Student: The target is a PqqD family protein from Acidobacteriota, possibly just one domain of it: MRPIARTNDLVVKRDTGQLYIEDVVNRKYIFLNPTSAYVWEKCDGKKDESAIAQEMGKDLGVDVSESFVSQIMNNLFAEELLVPEFM

The starting minibinder is: GEKKFRPIKILGFESEEDVEKFLEEFVSPENRELYRELYKEIRKALEENPEIESEEEMVELNRGIQERTEEKRKENGVTDPFDFISVVRYD

Predicted starting complex, target first:
């Protein structure tokens, strides 16, 4: 799957390297640590877990697997921050 | 402002069982106790702040958590992945 970061009804904010998102419809803030923020920002409808894991390992200097990225994607879907490529 | 901000969960790490599953799959044995401590500290910080009165204070709490966890991982030379997603609701 190649999900897309949701853009509607979200206000993306940064504070000293911290990324957090206000979901105005659901009246909540979601704070993403660096790995979750990286995954969310890479979801452009063109990348799957493998591509993101490869890029993340090089960019962030952490040992990542496809299954780790998949777990992050599942959590982002649960908070309605991702949409499937074909929706 | 009169908004109140209530931390409600750390998605995927709300129980000790969730944490242990993550450690078994993604974290080297030598780093697992450190990670247990990090997730306990995160949970405690949110539980100690059940109602936050300003966006600035909410942001500072979560920034502090992020900075402290990254500092501890760097001090211990940890390259294992680390994740949390903090959800804060407001009325």
């Amino acid at each position: 799957m190649r999900p897309i970061a949701r853009t509607n009804d979200l206000v993306v904010k940064r504070d000293t390297g911290q990324l957090y998102i206000e979901d105005v419809v659901n009246r909540k803030y979601i704070f993403l640590n660096p790995t979750s923020a990286y995954v969310w920002e890479k979801c452009d409808g063109k990348k799957d877990e493998s591509a993101i894991a490869q890029e993340m390992g090089k960019d962030l200097g952490v040992d990542v697997s496809e299954s780790f990225v998949s777990q992050i994607m599942n959590n982002l879907f649960a908070e309605e921050l991702l949409v499937p490529e074909f929706m | 402002g009169e908004k109140k901000f209530r931390p409600i969960k750390i998605l995927g790490f709300e129980s000790e069982e969730d944490v242990e599953k993550f450690l078994e799959e993604f974290v080297s044995p030598e780093n697992r106790e450190l990670y247990r401590e990090l997730y306990k500290e995160i949970r405690k910080a949110l539980e100690e702040n059940p109602e936050i009165e300003s966006e600035e204070e909410m942001v500072e709490l979560n920034r502090g958590i992020q900075e402290r966890t990254e500092e501890k991982r760097k001090e211990n030379g940890v390259t294992d992945p680390f994740d949390f997603i903090s959800v804060v609701r407001y009325d």

Tutor: All structures and effects on binding here are computed by a model, not measured.

Student: What does Pro81Leu + Asp91Ala do to the binder?

Tutor: Predicted affinity is essentially unchanged, so the starting design remains the running best. In a binder loop, Pro81 rests against the target's Phe68, and leucine extends that nonpolar contact to Val62 and Val64. At the binder's tip, Ala91 loses the backbone hydrogen bond that Asp91 makes to the target's Arg27. A gain and a loss may cancel.

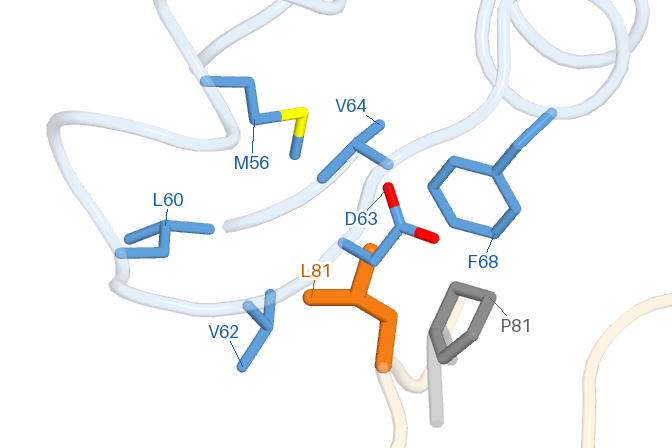
Pro81Leu near the target's Val62, Val64 and Phe68, with the old side chain gray, the new one orange and target residues blue. Each close-up shows one of several predicted models, with close polar atoms joined by dashes; the description keeps to bonds found in a majority of the models.

Student: And Glu55Arg, in the binder's third helix?

Tutor: It ranks about level and is not kept. Glu55 forms a salt bridge with the target's Lys13 and a hydrogen bond to Tyr29. As the pose shifts, arginine pairs with the target's Glu22 and bonds to Tyr20 instead. This patch offers partners for either charge.

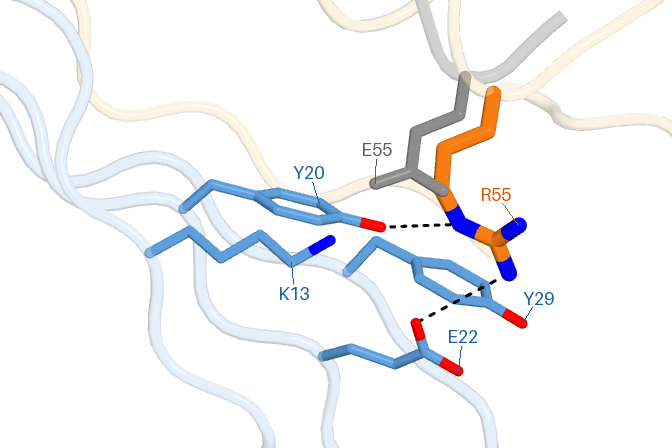
Glu55Arg with the target's Lys13, Tyr20, Glu22 and Tyr29.

Student: What about Leu11Val?

Tutor: Predicted affinity increases, making this the running best. Both side chains lie against the target's Asn75 and Glu79, so the local contacts don't explain the gain. Elsewhere, the binder's Glu55 and Asn62 pick up hydrogen bonds to the target's Tyr20 and Gln18, perhaps because the binder settles a little differently.

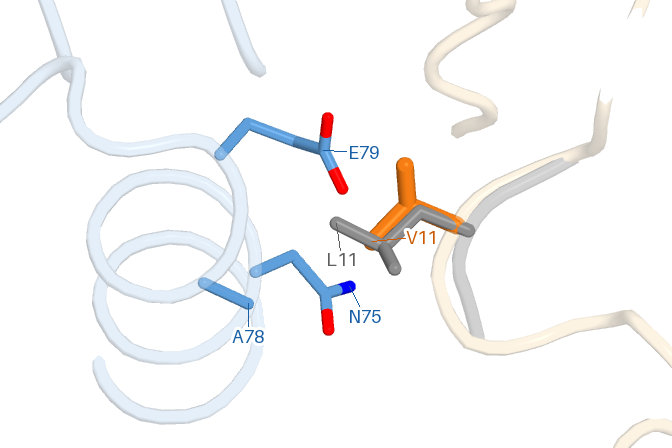
Leu11Val beside the target's Asn75, Ala78 and Glu79.

Student: How does Lys3Arg + Val11Gln compare with that?

Tutor: The pair is expected neither to help nor to hurt, and Val11 stays. Arg3 makes a salt bridge with the target's Glu22, which lysine only grazes, and Gln11 adds Ala78 to valine's target contacts. However, the binder's hydrogen bonds to the target's Gln18 disappear, possibly offsetting those gains.

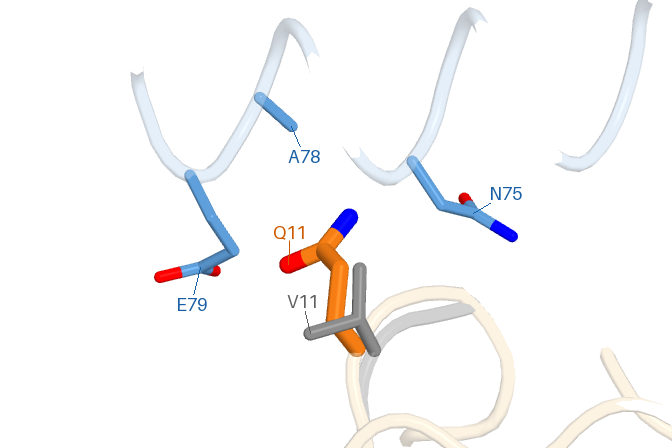
Val11Gln with the target's Asn75, Ala78 and Glu79.

Student: And Val11Ala + Glu25Tyr?

Tutor: Predicted affinity holds steady, as does the running best. The shorter Ala11 still reaches the target's Glu79 but not Asn75. In the binder's first helix, Glu25 only brushes the target's Ser67, and tyrosine finds no lasting partner. Neither lost contact appears essential.

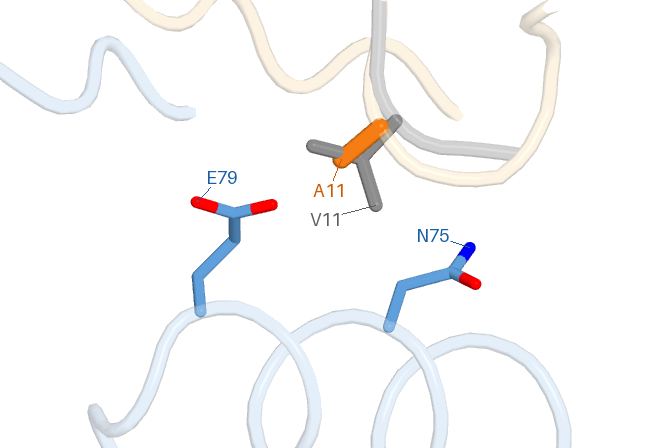
Val11Ala near the target's Asn75 and Glu79.

Student: What happens with Asp83His?

Tutor: It ranks about the same and is set aside. This binder loop residue hydrogen-bonds to the target's Thr35 and Ser36 while lying against Phe68 and Ile72. Histidine keeps only the nonpolar contacts, and the backbone of the binder's Phe84 gains bonds to the target's Asn33 and Ser36. The aspartate's bonds seem replaceable.

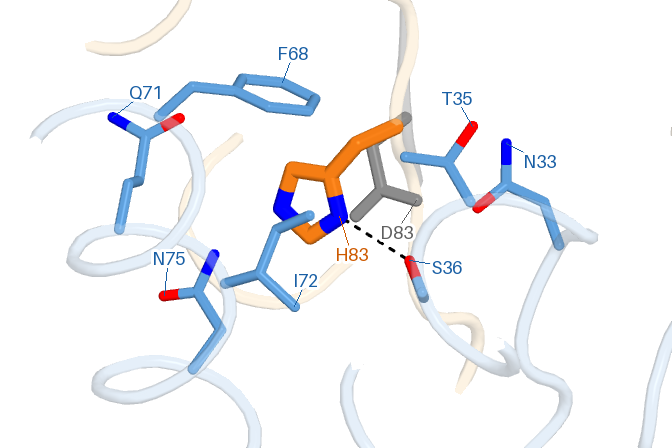
Asp83His among the target's Thr35, Ser36, Phe68 and Ile72.

Student: What comes of Val59Trp + Val87Gln?

Tutor: Predicted affinity decreases sharply, and the pair is dropped. Val59, in the binder's third helix, nestles against the target's Asp15, Tyr20 and Phe31, while Val87, on its second strand, meets the target's Lys28 and Glu79. The variant cannot be placed reliably, so its contacts are unknown. Tryptophan may be too bulky, or glutamine may suit the strand less well than a branched valine; this step cannot separate them.

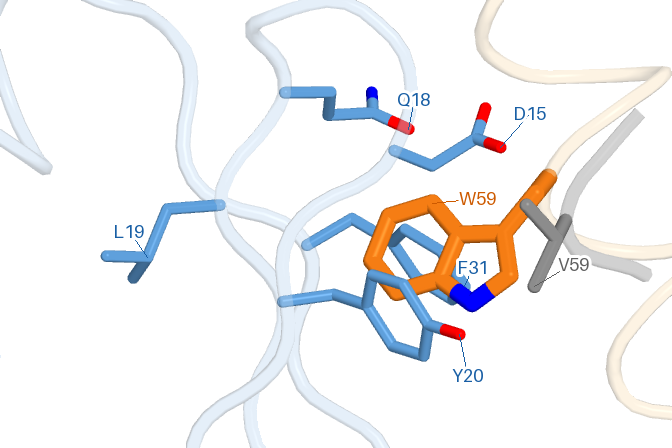
Val59Trp, with the variant laid onto the earlier design's pose, near the target's Asp15, Tyr20 and Phe31.

Student: And Val11Ile + Arg89Glu?

Tutor: No real change in affinity is expected, so neither is carried forward. Ile11 touches the target's Asn75 and Glu79 just as valine does. The binder's residue 89 hardly reaches the target's Arg27 and Lys28 with either charge, which probably explains why glutamate finds no salt bridge there.

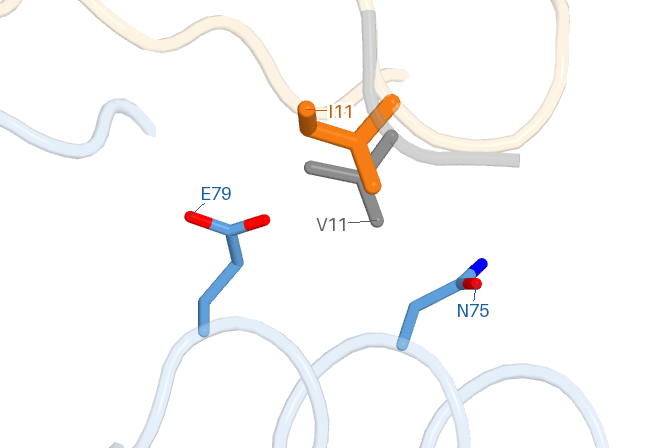
Val11Ile against the target's Asn75 and Glu79.

Student: Does Glu67Tyr change anything?

Tutor: The ranking barely moves, and the running best stands. Neither side chain at this position in the binder's third helix keeps contact with the target, so the aromatic ring has little to contribute.

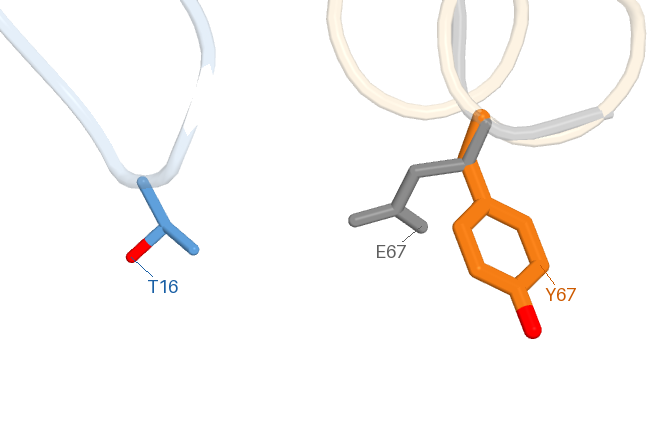
Glu67Tyr, shown with the target's Thr16.

Student: What about Glu55Gly + Ser86Gln?

Tutor: Together they are expected to reduce affinity and are discarded. Glycine gives up the salt bridge to the target's Lys13 and the hydrogen bonds to Tyr20 and Tyr29, and it also tends to destabilize helices. Gln86 retains serine's backbone pairing with the target's Phe31 and adds packing there. Glycine is the likelier cause, since arginine, which finds new partners, is tolerated at 55, but neither substitution is tested alone.

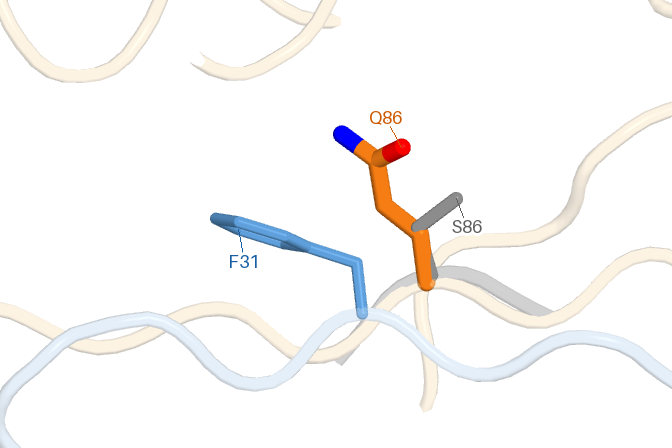
Ser86Gln beside the target's Phe31.

Student: And Ile85Asp?

Tutor: That is expected to hurt, so Ile85 stays. From the binder's second strand, isoleucine fits against the target's Leu32, Ser36, Asn75 and Leu76. Aspartate still touches Leu32 and makes hydrogen bonds to Asn33 and Ser36, but loses Asn75 and Leu76. Those bonds probably cannot repay the cost of taking a charge out of water and placing it beside leucine.

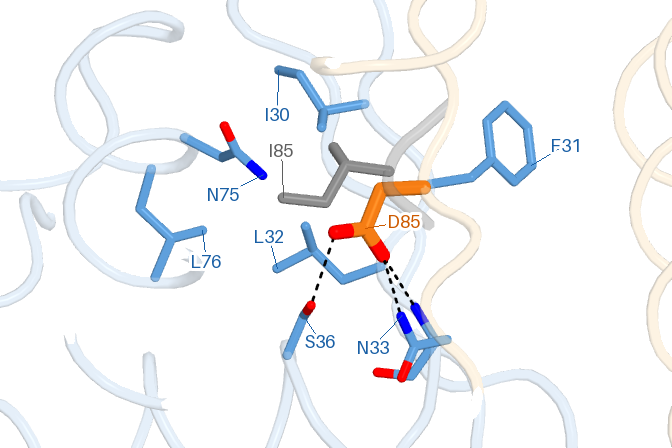
Ile85Asp among the target's Leu32, Asn33, Ser36, Asn75 and Leu76.

Student: How does Pro81Ile fare?

Tutor: It ranks lower and is not adopted. Isoleucine loses proline's contact with the target's Phe68 and only skims Thr35 and Val62. Leucine reaches Phe68 in the first step, so shape seems to matter as well as hydrophobicity: isoleucine branches close to the backbone, which may sit awkwardly in this loop.

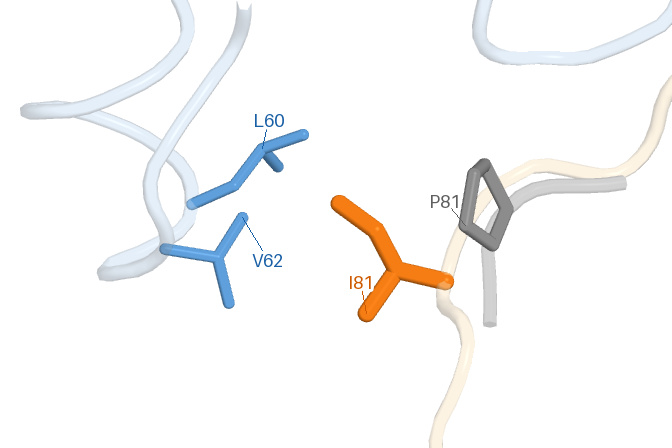
Pro81Ile, with the old binder laid onto the new pose, near the target's Leu60 and Val62.

Student: And Arg63Lys?

Tutor: Predicted affinity stays about where it is, and arginine remains. From the binder's third helix, Arg63 forms a salt bridge with the target's Asp15, whereas lysine makes only glancing contact with Asp15, Thr16 and Gln18. That bridge apparently adds little.

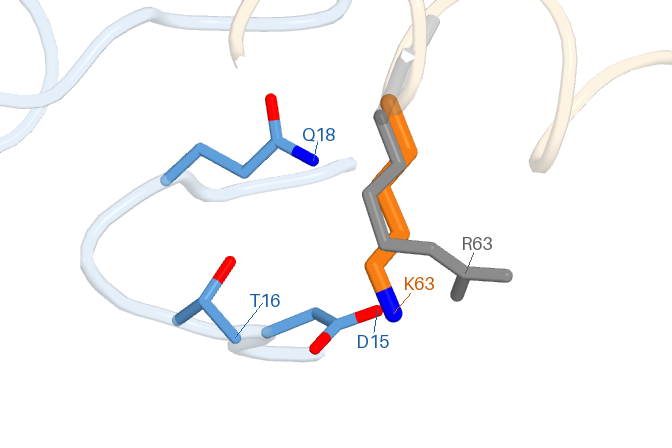
Arg63Lys near the target's Asp15, Thr16 and Gln18.

Student: What does Pro81Leu + Asp83Leu do?

Tutor: It is expected to enhance affinity and joins Val11 in the running best. Leu81 keeps proline's contact with the target's Phe68 and adds Thr35 and Val62. Leu83 rests on the target's Ile72, giving up aspartate's Phe68 contact and its bonds to Thr35 and Ser36. The binder's Phe26 also reaches the target's Gln71. Removing a charge and covering this largely nonpolar patch plausibly helps, though neither leucine is tested alone, and Leu81 brings no net gain when paired with Ala91.

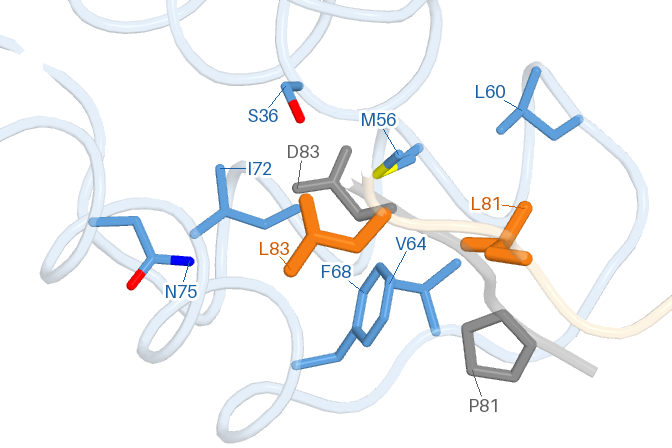
Asp83Leu and Pro81Leu with the target's Ser36, Val64, Phe68 and Ile72.

Student: And Phe82Gln + Leu83Trp?

Tutor: This ranks far lower, so Phe82 and Leu83 stay. Gln82 preserves the backbone hydrogen bonds to the target's Asn33 and Thr35, and Trp83 touches Phe68 and Gln71 as well as Ile72, although the binder's Leu81 slips off the target's Thr35. The contacts don't account for so large a drop. Tryptophan might crowd the site, or Phe82 might support the loop's shape.

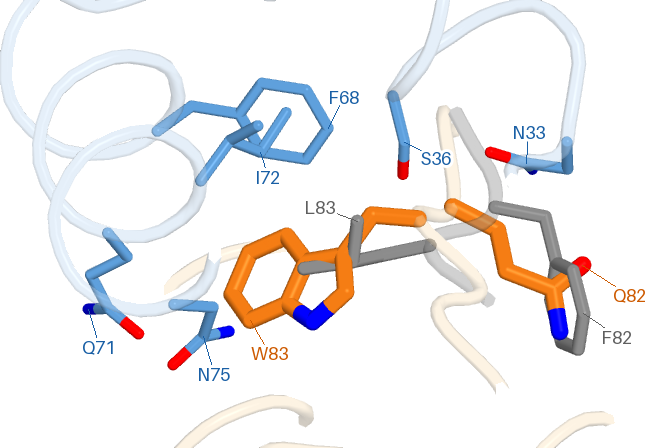
Leu83Trp and Phe82Gln near the target's Asn33, Phe68, Gln71 and Ile72.

Student: What about Met58Ile?

Tutor: Predicted affinity is much the same, and Met58 is retained. From the binder's third helix, methionine spans the target's Tyr29 and Phe31, while isoleucine reaches only Tyr29. The binder's Val59 and Val88 also lose their packing on Phe31, but its Gln66 moves in against that residue, perhaps compensating.

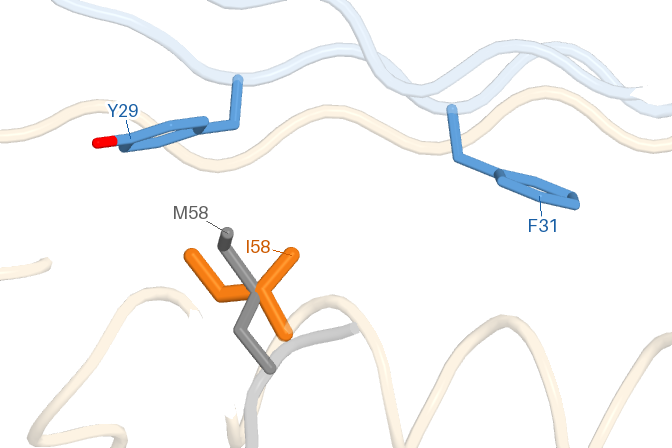
Met58Ile beside the target's Tyr29 and Phe31.

Student: Which design comes out best overall?

Tutor: The one with Leu11Val + Pro81Leu + Asp83Leu, which ranks far higher than the start and has a confidently predicted interface: GEKKFRPIKIVGFESEEDVEKFLEEFVSPENRELYRELYKEIRKALEENPEIESEEEMVELNRGIQERTEEKRKENGVTDLFLFISVVRYD

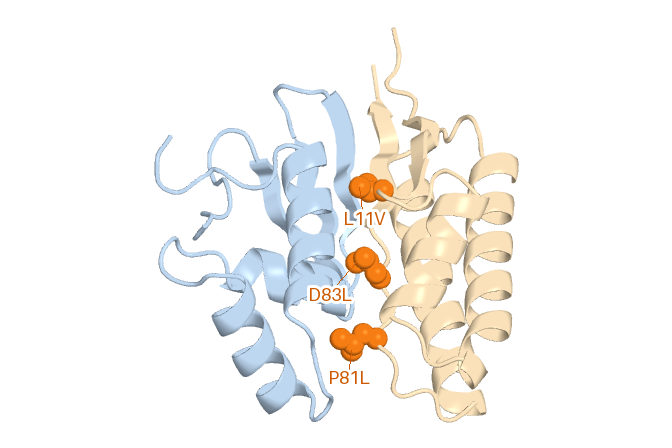
The whole final complex, with the target pale blue, the binder pale orange and the side chains that differ from the start as orange spheres.

Student: So what does this target want from a binder?

Tutor: The predictions favor pairing with its exposed strand: the binder's Phe84, Ser86, Val88 and Tyr90 make backbone hydrogen bonds to the target's Asn33, Phe31, Tyr29 and Arg27. Around that pairing, they favor medium-sized nonpolar side chains on the binder: Ile85 against the target's Leu32, Leu81 and Leu83 together over Val62, Phe68 and Ile72, and Met58 and Val59 on Tyr20, Tyr29 and Phe31.

Binder position 55 seems to suit a long polar side chain of either charge. At 11, valine ranks above leucine, though other residues match it in paired substitutions. The changes at 63, 67 and 89 make little difference.

The predictions argue against aspartate at 85 and isoleucine at 81. Tryptophan at 59 or 83, glycine at 55 and glutamine at 82, 86 or 87 also call for caution, although each appears only within a lower-ranking pair.